# Nanobody designs against a Rhizobium DUF6894 protein

The target was a DUF6894 domain-containing protein from an unclassified Rhizobium, possibly a single domain of it: MPIYFLHIRHSDSVDEDLEGASFDTLDEATSNAAGALRELVAQNLRAARQIDIYGIEITDPTGAVVASVSVEDAVLRELYQKDR

The starting binder was a 126-residue nanobody: QVQLVESGGGSVQAGGSLRLSCAASGNTFGLLSMGWFRQAPGKEREGVAALRIGFNRTYYADSVKGRFTVSLDNAKNTVYLQMNSLKPEDTALYYCAAAERWRRYSPLSPEQYDYWGQGTQVTVSA

Modelled complex:
């Protein structure tokens, strides 16, 4: 079962995911990352707080970047992509 | 600043169940991690269960796997610890902890966390 590491990007730093998690596929890891971004943004919006999270970088066990999910793609594009 | 208040502790016979609650207040919407720790008299504080907020990822000490479940209620800013099949060895003061960042420590390590509650006592009699 593949292991992926989901690192959180802040404005000037990265919170490293040292533990990783198992996902059946990279698509499932990417969906988990997108869902986490949406949840974290929603929490800050309810509090009228500025968020300092910009995205999640996904790496494999070798440290290679295999995917990236931005807050813009996870949250804003989903809200405004009515015509496609 | 974040304030954490635990509740739900008490006395129970071995084999019983308890549910602990940890209500978070203050600047809580920036929290990325929460966890439960315990400390028995004469022993070091140890991690029991933890979660990474938003990611549906949970972590458990081997001694409690299959018996304890950590969960989060986002609407109430409250984390729970459901403790089933309790043993006398589970007797301890249970602490809630929270952090605004992921540190370079295990989720079950005390060094991961910035904020701590005062604790709630759990006593399991034989």
């Amino acid at each position: 079962m593949p292991i992926y590491f989901l690192h959180i990007r802040h404005s000037d730093s990265v919170d490293e995911d040292l533990e990783g998690a198992s996902f059946d596929t990279l698509d499932e890891a990417t969906s988990n990352a997108a869902g986490a971004l949406r949840e974290l943004v929603a929490q800050n919006l309810r509090a009228a707080r500025q968020i300092d999270i910009y995205g999640i970088e996904i790496t494999d066990p070798t440290g290679a970047v295999v995917a990236s999910v931005s807050v813009e793609d996870a949250v804003l594009r989903e809200l405004y992509q009515k015509d496609r | 600043q974040v304030q954490l208040v635990e509740s739900g502790g008490g006395s129970v016979q071995a084999g019983g169940s308890l549910r602990l609650s940890c209500a978070a207040s203050g600047n809580t919407f920036g929290l990325l991690s929460m966890g439960w720790f315990r400390q028995a008299p004469g022993k070091e504080r140890e991690g029991v269960a933890a979660l990474r907020i938003g990611f549906n990822r949970t972590y458990y000490a081997d001694s409690v796997k299959g018996r304890f479940t950590v969960s989060l209620d986002n609407a109430k800013n409250t984390v729970y610890l459901q403790m089933n099949s309790l043993k006398p060895e589970d007797t301890a003061l249970y602490y809630c902890a929270a952090a605004e960042r992921w540190r370079r420590y295990s989720p079950l390590s005390p060094e991961q966390y910035d904020y701590w509650g005062q604790g709630t006592q759990v006593t399991v009699s034989a």

All structures and binding outcomes here were computed, and none was measured. Numbering runs sequentially along each chain. Edited residues are always the binder's, and their contact partners the target's.

## The site

In the starting model, binder Phe55 of CDR2 lay against a hydrophobic patch formed by target strand residues Leu6, Ile8 and Ile56 and helix residue Ala36. CDR1 met the same helix farther along. CDR3 and the rest of CDR2 faced an acidic target loop bearing Asp15, Glu16, Asp17 and Glu19.

## CDR2 and the flanking loops

With Leu32Ile and Arg57Ile, the binder's predicted hold on the target tightened. CDR1 position 32 lost its packing on Leu40. In CDR2, Ile57 kept Ala21 but gave up the arginine's salt bridge to Asp17 and hydrogen bond to Gly20. Binder Arg52 and Trp102 gained hydrogen bonds to the backbones of Leu6 and Glu16, so resettling may have outweighed the losses. Both edits were carried forward.

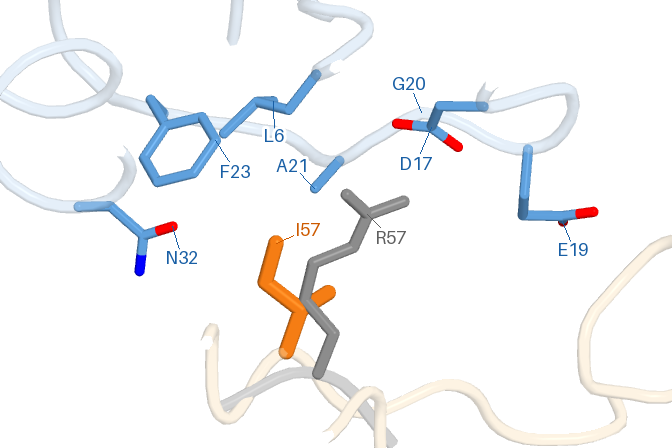
Arg57Ile is shown near target Asp17, Gly20 and Ala21, with the old side chain gray, the new one orange and target residues blue. Only one of the repeated predictions is pictured each time, with dashes for its possible hydrogen bonds; the text goes by what most predictions agree on, which may be fewer bonds.

Phe29Val, Phe55Gln and Arg104Asn together were a large loss for predicted binding. No reliable bound arrangement emerged. Previously, Phe29 had touched Ala47, Phe55 had covered the hydrophobic patch and Arg104 had paired with Glu16. A polar amide plausibly suited that patch poorly, although the edits were not separated.

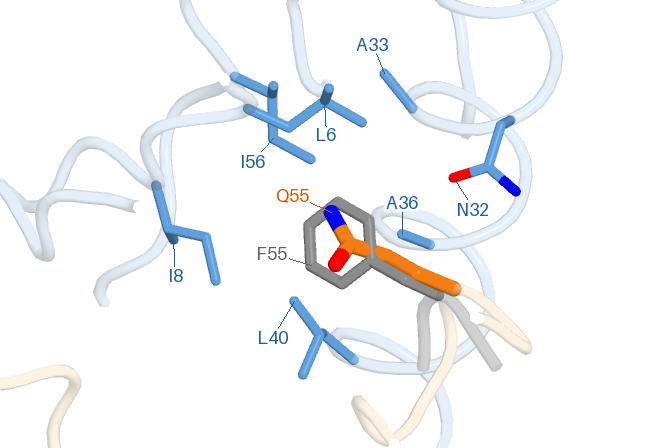
Phe55Gln is shown with target Leu6, Ile8, Ala36 and Ile56.

The Phe29Glu, Ile53Gln and Trp102Tyr variant showed sharply reduced binding in the model. Glu29 traded Ala47 for a salt bridge with Arg46, position 53 still only grazed the helix, and Tyr102 preserved the tryptophan's contacts with Asp15 and Glu16. These contacts did not explain the drop.

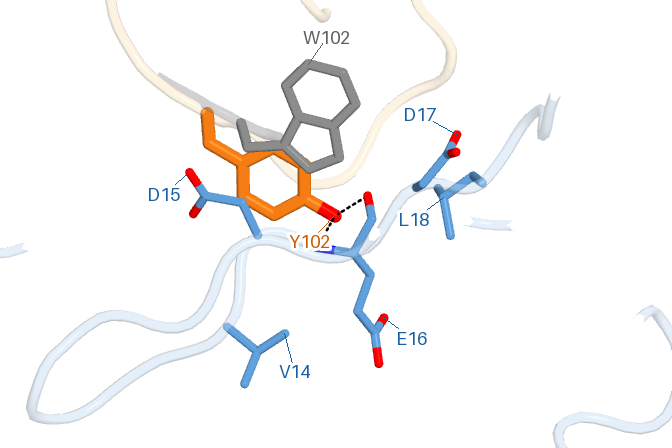
Trp102Tyr is shown beside target Asp15 and Glu16.

For Phe29Pro with Leu31Ile, the prediction was reduced binding. Pro29 still packed on Ala47, and position 31 remained marginal at Gln43. Binder Arg101 gained a salt bridge to Asp15, but Trp102 lost Glu16 and Ser106 lost its hydrogen bond to Glu19, suggesting that the CDR1 changes were felt across the interface.

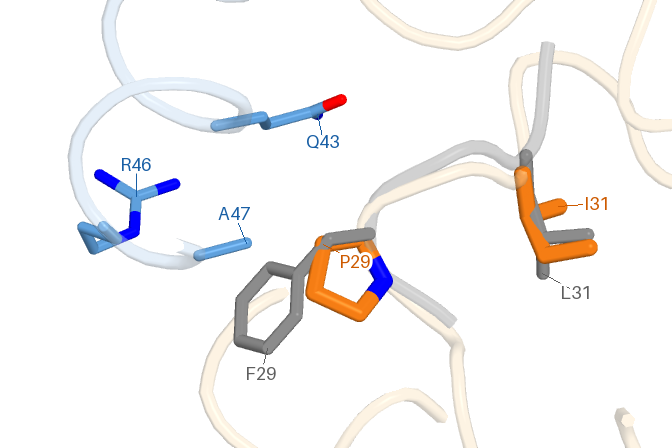
Phe29Pro and Leu31Ile are shown near target Gln43, Arg46 and Ala47.

With Phe55Ser, Tyr59Arg and Ser106Ala, the modelled hold loosened greatly, and the binder could not be placed with confidence. Serine was probably too small and polar to cover the hydrophobic patch. The other edits removed two side chains that had met Glu19, one by packing and one by hydrogen bonding.

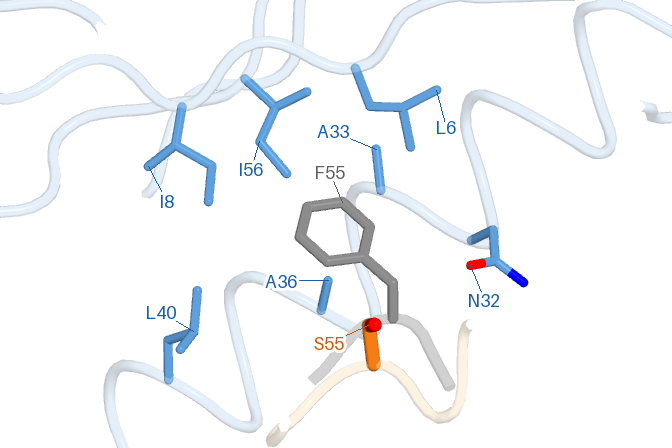
Phe55Ser is shown with target Leu6, Ile8, Ala36 and Ile56.

## The helix face and the acidic loop

Leu31Tyr, Gly54Ala and Trp102Gln were a predicted gain for binding. Gly54 had scarcely reached Ala36, Glu39 and Leu40, whereas Ala54 packed on all three. Tyr31 remained peripheral, and Gln102 kept Asp15 while losing Glu16. The added methyl group may have filled a small gap against the helix, though it was never tested alone. With all three edits, this became the best design so far.

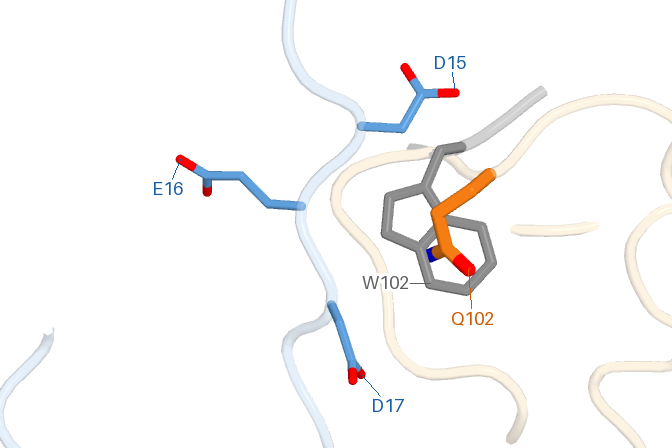
Trp102Gln is shown beside target Asp15, Glu16 and Asp17.

The Tyr59Val, Arg104Ala and Ser106Pro variant showed reduced predicted binding. Each edit removed a polar link to the acidic loop: the hydrogen bond from Tyr59 to the Gly20 backbone, the salt bridge from Arg104 to Glu16, and the hydrogen bond from Ser106 to Glu19. Binder Arg52 also lost contacts. New contacts from Gln102, and Ala104 packing on Leu18, apparently did not compensate.

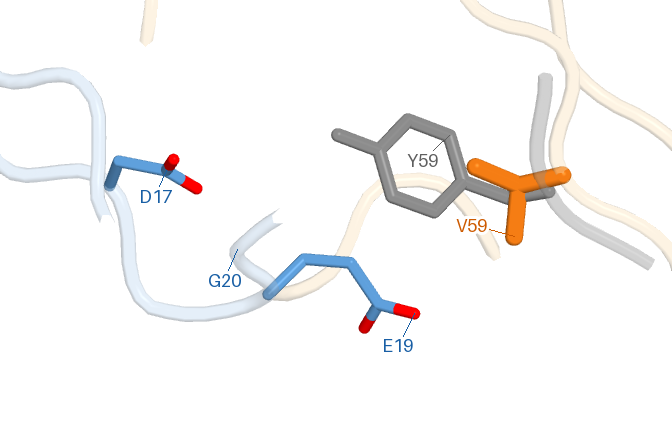
Tyr59Val is shown near target Glu19 and Gly20.

Ala54Phe, Gln102Arg and Pro107His were predicted to reduce binding greatly. Arg102 still met Asp15, and His107 added hydrogen bonds to Glu19. Phe54, however, kept Ala36 and Leu40 but lost Glu39, and binder Arg52 stopped packing on Asp17. The ring may have been too bulky for the space against the helix.

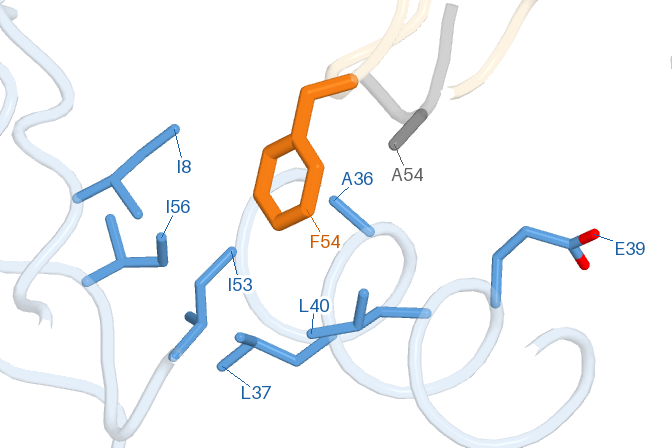
Ala54Phe is shown against target Ala36, Glu39 and Leu40.

With Ala54Arg and Tyr59Arg, the computed hold became far looser. The binder shifted, Arg54 retained only Leu40, and Arg59 kept neither of the tyrosine's contacts with Glu19 and Gly20. Neither arginine formed a salt bridge despite the nearby acids. Crowding at position 54 was again a plausible contributor.

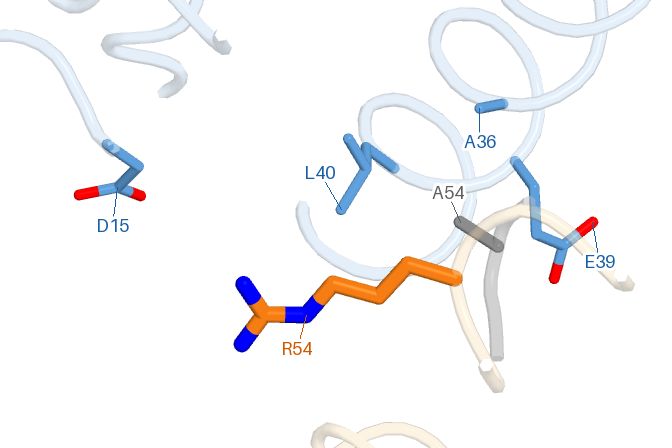
Ala54Arg is shown with target Ala36, Glu39 and Leu40.

Phe29Trp, Arg52Pro and Arg101Lys amounted to a large predicted loss for binding. The binder moved, and none of the new residues made a stable contact. In the best design so far, Phe29 had packed on Arg46, Arg52 had linked the Leu6 backbone with Asp17, and Arg101 had joined His10 and Asp15. Proline could supply neither the charge nor the hydrogen bonds of Arg52.

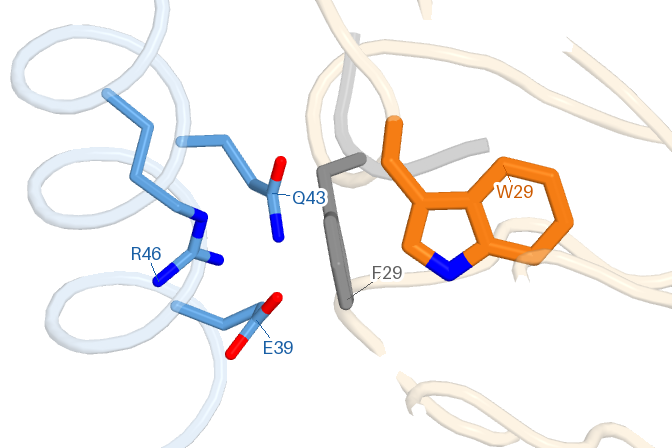
Phe29Trp is shown near target Glu39, Gln43 and Arg46.

## The hydrophobic patch and its rim

The Thr28Val and Ile57Phe variant showed much weaker modelled binding. CDR1 position 28 had no lasting contact before or after. Phe57 reached Leu6, Phe23 and Asn32 as well as the isoleucine's partner, Ala21. The wider contact did not account for the outcome, although a second ring might have crowded binder Phe55.

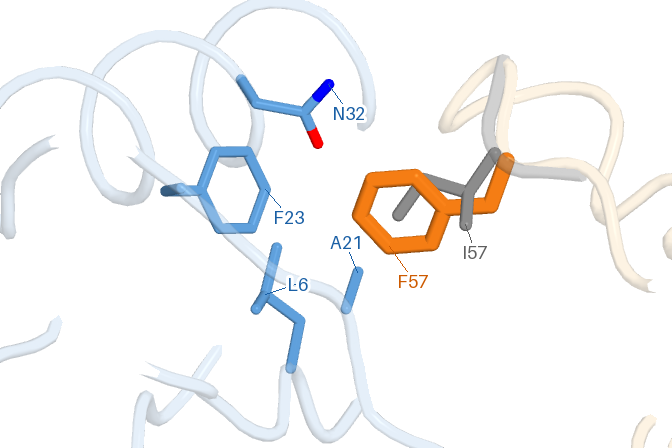
Ile57Phe is shown with target Leu6, Ala21, Phe23 and Asn32.

For Thr28Asp with Phe55Leu, the prediction was a steep fall in binding. Asp28 only brushed Arg49. Leu55 kept Leu6, Ala36 and the backbone hydrogen bond to Asn32 but no longer reached Ile8 or Ile56, and binder Ala54 lost Glu39. Hydrophobicity without the ring's reach appeared insufficient.

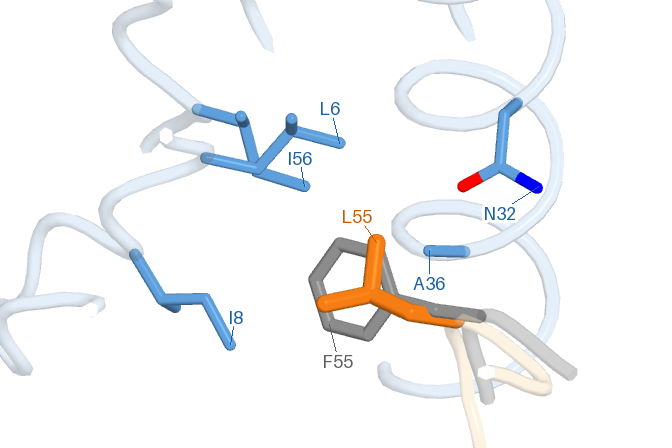
Phe55Leu is shown with target Leu6, Ile8, Asn32, Ala36 and Ile56.

With Phe29Ile and Ile53Met, the predicted hold was about the same. Position 29 moved its packing from Arg46 to Gln43, position 53 lost its faint touch on Gln43, and binder Ile32 picked up Ile8. This edge seemed able to accept some hydrophobic exchanges. The edits were not kept.

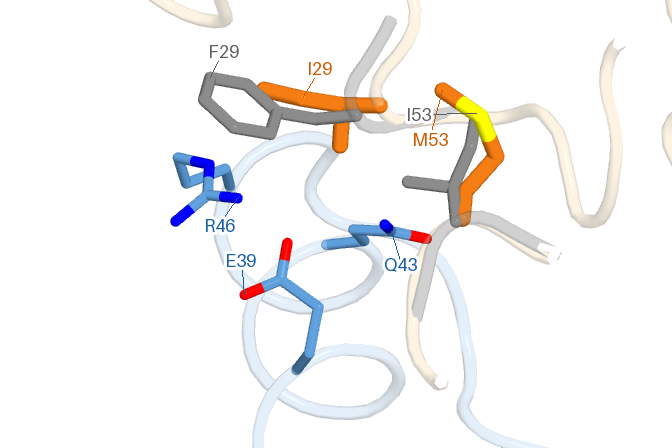
Phe29Ile and Ile53Met are shown near target Gln43 and Arg46.

Ile57Thr with Pro107Tyr was roughly binding-neutral in the model. Thr57, branched like isoleucine, still packed on Ala21. Tyr107 kept the proline's contact with Glu19 and added a hydrogen bond to Asp17, without evident net benefit. Neither edit was retained.

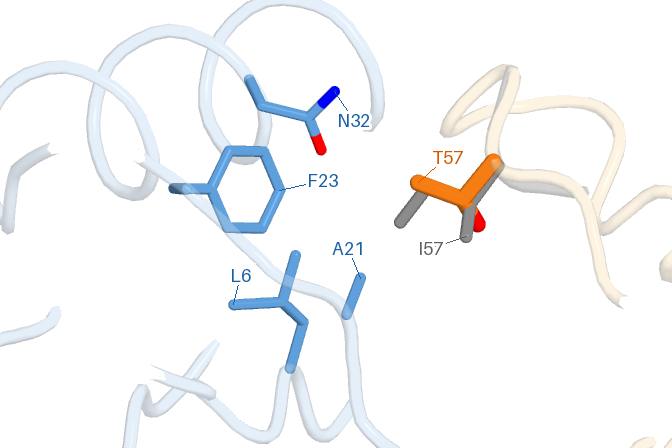
Ile57Thr is shown beside target Ala21 and Phe23.

The Phe55Glu and Tyr59Gly variant showed greatly reduced predicted binding. No dependable complex was obtained. Burying a carboxylate in the hydrophobic patch would probably be costly, and glycine removed the side chain that had engaged Glu19 and Gly20.

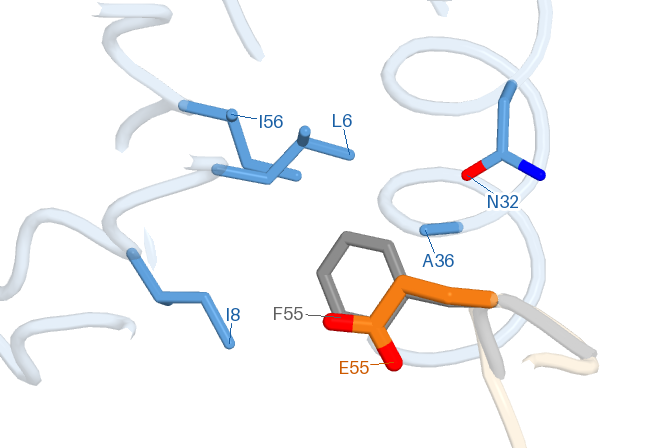
Phe55Glu is shown with target Leu6, Ile8, Ala36 and Ile56.

Arg52Lys and Tyr105Asp were predicted to do little to binding. Lys52 kept the Asp17 salt bridge but lost the packing there and the hydrogen bond to the Leu6 backbone, which binder Gln102 took up instead. Position 105 only skimmed Leu18 in either form. Preserving the positive charge may have sufficed, but the edits were not adopted.

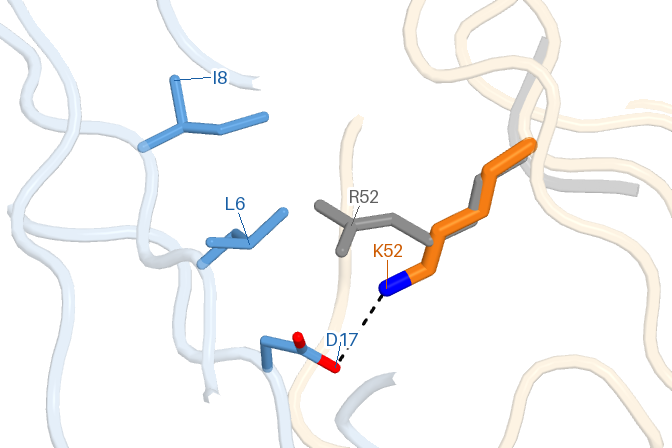
Arg52Lys is shown with target Leu6, Ile8 and Asp17.

With Phe29Tyr and Phe55Leu, the modelled hold loosened markedly. Tyr29 packed on Gln43 in place of Arg46. Leu55 again missed Ile8 and Ile56 and this time lost the Asn32 hydrogen bond, while binder Ala54 lost Ala36 and Glu39. The recurrence with a different companion edit pointed toward the leucine.

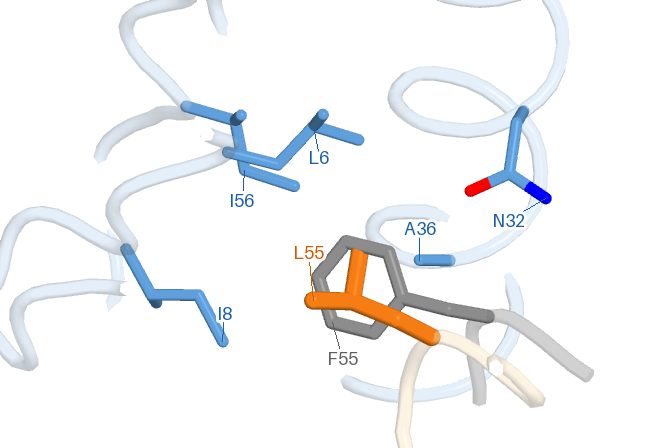
Phe55Leu is shown against target Leu6, Ile8, Ala36 and Ile56.

## The whole interface

The best design overall carried Leu31Tyr, Leu32Ile, Gly54Ala, Arg57Ile and Trp102Gln. It was predicted to bind better than the starting nanobody, with a confidently modelled interface.

Its sequence was: QVQLVESGGGSVQAGGSLRLSCAASGNTFGYISMGWFRQAPGKEREGVAALRIAFNITYYADSVKGRFTVSLDNAKNTVYLQMNSLKPEDTALYYCAAAERQRRYSPLSPEQYDYWGQGTQVTVSA

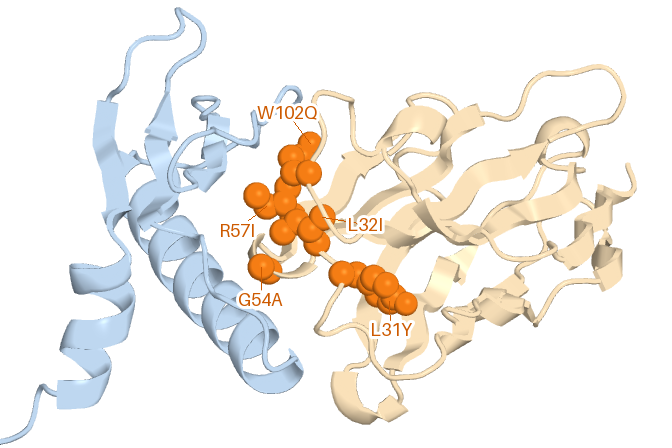
The final complex is shown with the target pale blue, the binder pale orange and side chains differing from the start as orange spheres.

## What the target wants

Because edits always came in combination, the preferences of single positions are inferences. The predictions most consistently favored phenylalanine at binder position 55, spanning target Leu6, Ile8, Ala36 and Ile56. Every design with a smaller, polar or acidic residue there fared far worse. Beside it, they favored alanine at 54 against the helix and a compact, branched isoleucine or threonine at 57 against Ala21.

Along the acidic loop, they favored arginine or lysine at binder position 52 for Asp17, Arg101 for His10 and Asp15, and Arg104 for Glu16, with the hydroxyl-bearing Tyr59 and Ser106 around Glu19 and Gly20. Binder positions 102 and 107 appeared more accommodating, and 29 tolerated phenylalanine or isoleucine.

The predictions argued against bulk at 54 or 57, proline at 52 and removal of the polar links to the loop. An extra salt bridge or a wider contact did not by itself signal a better design.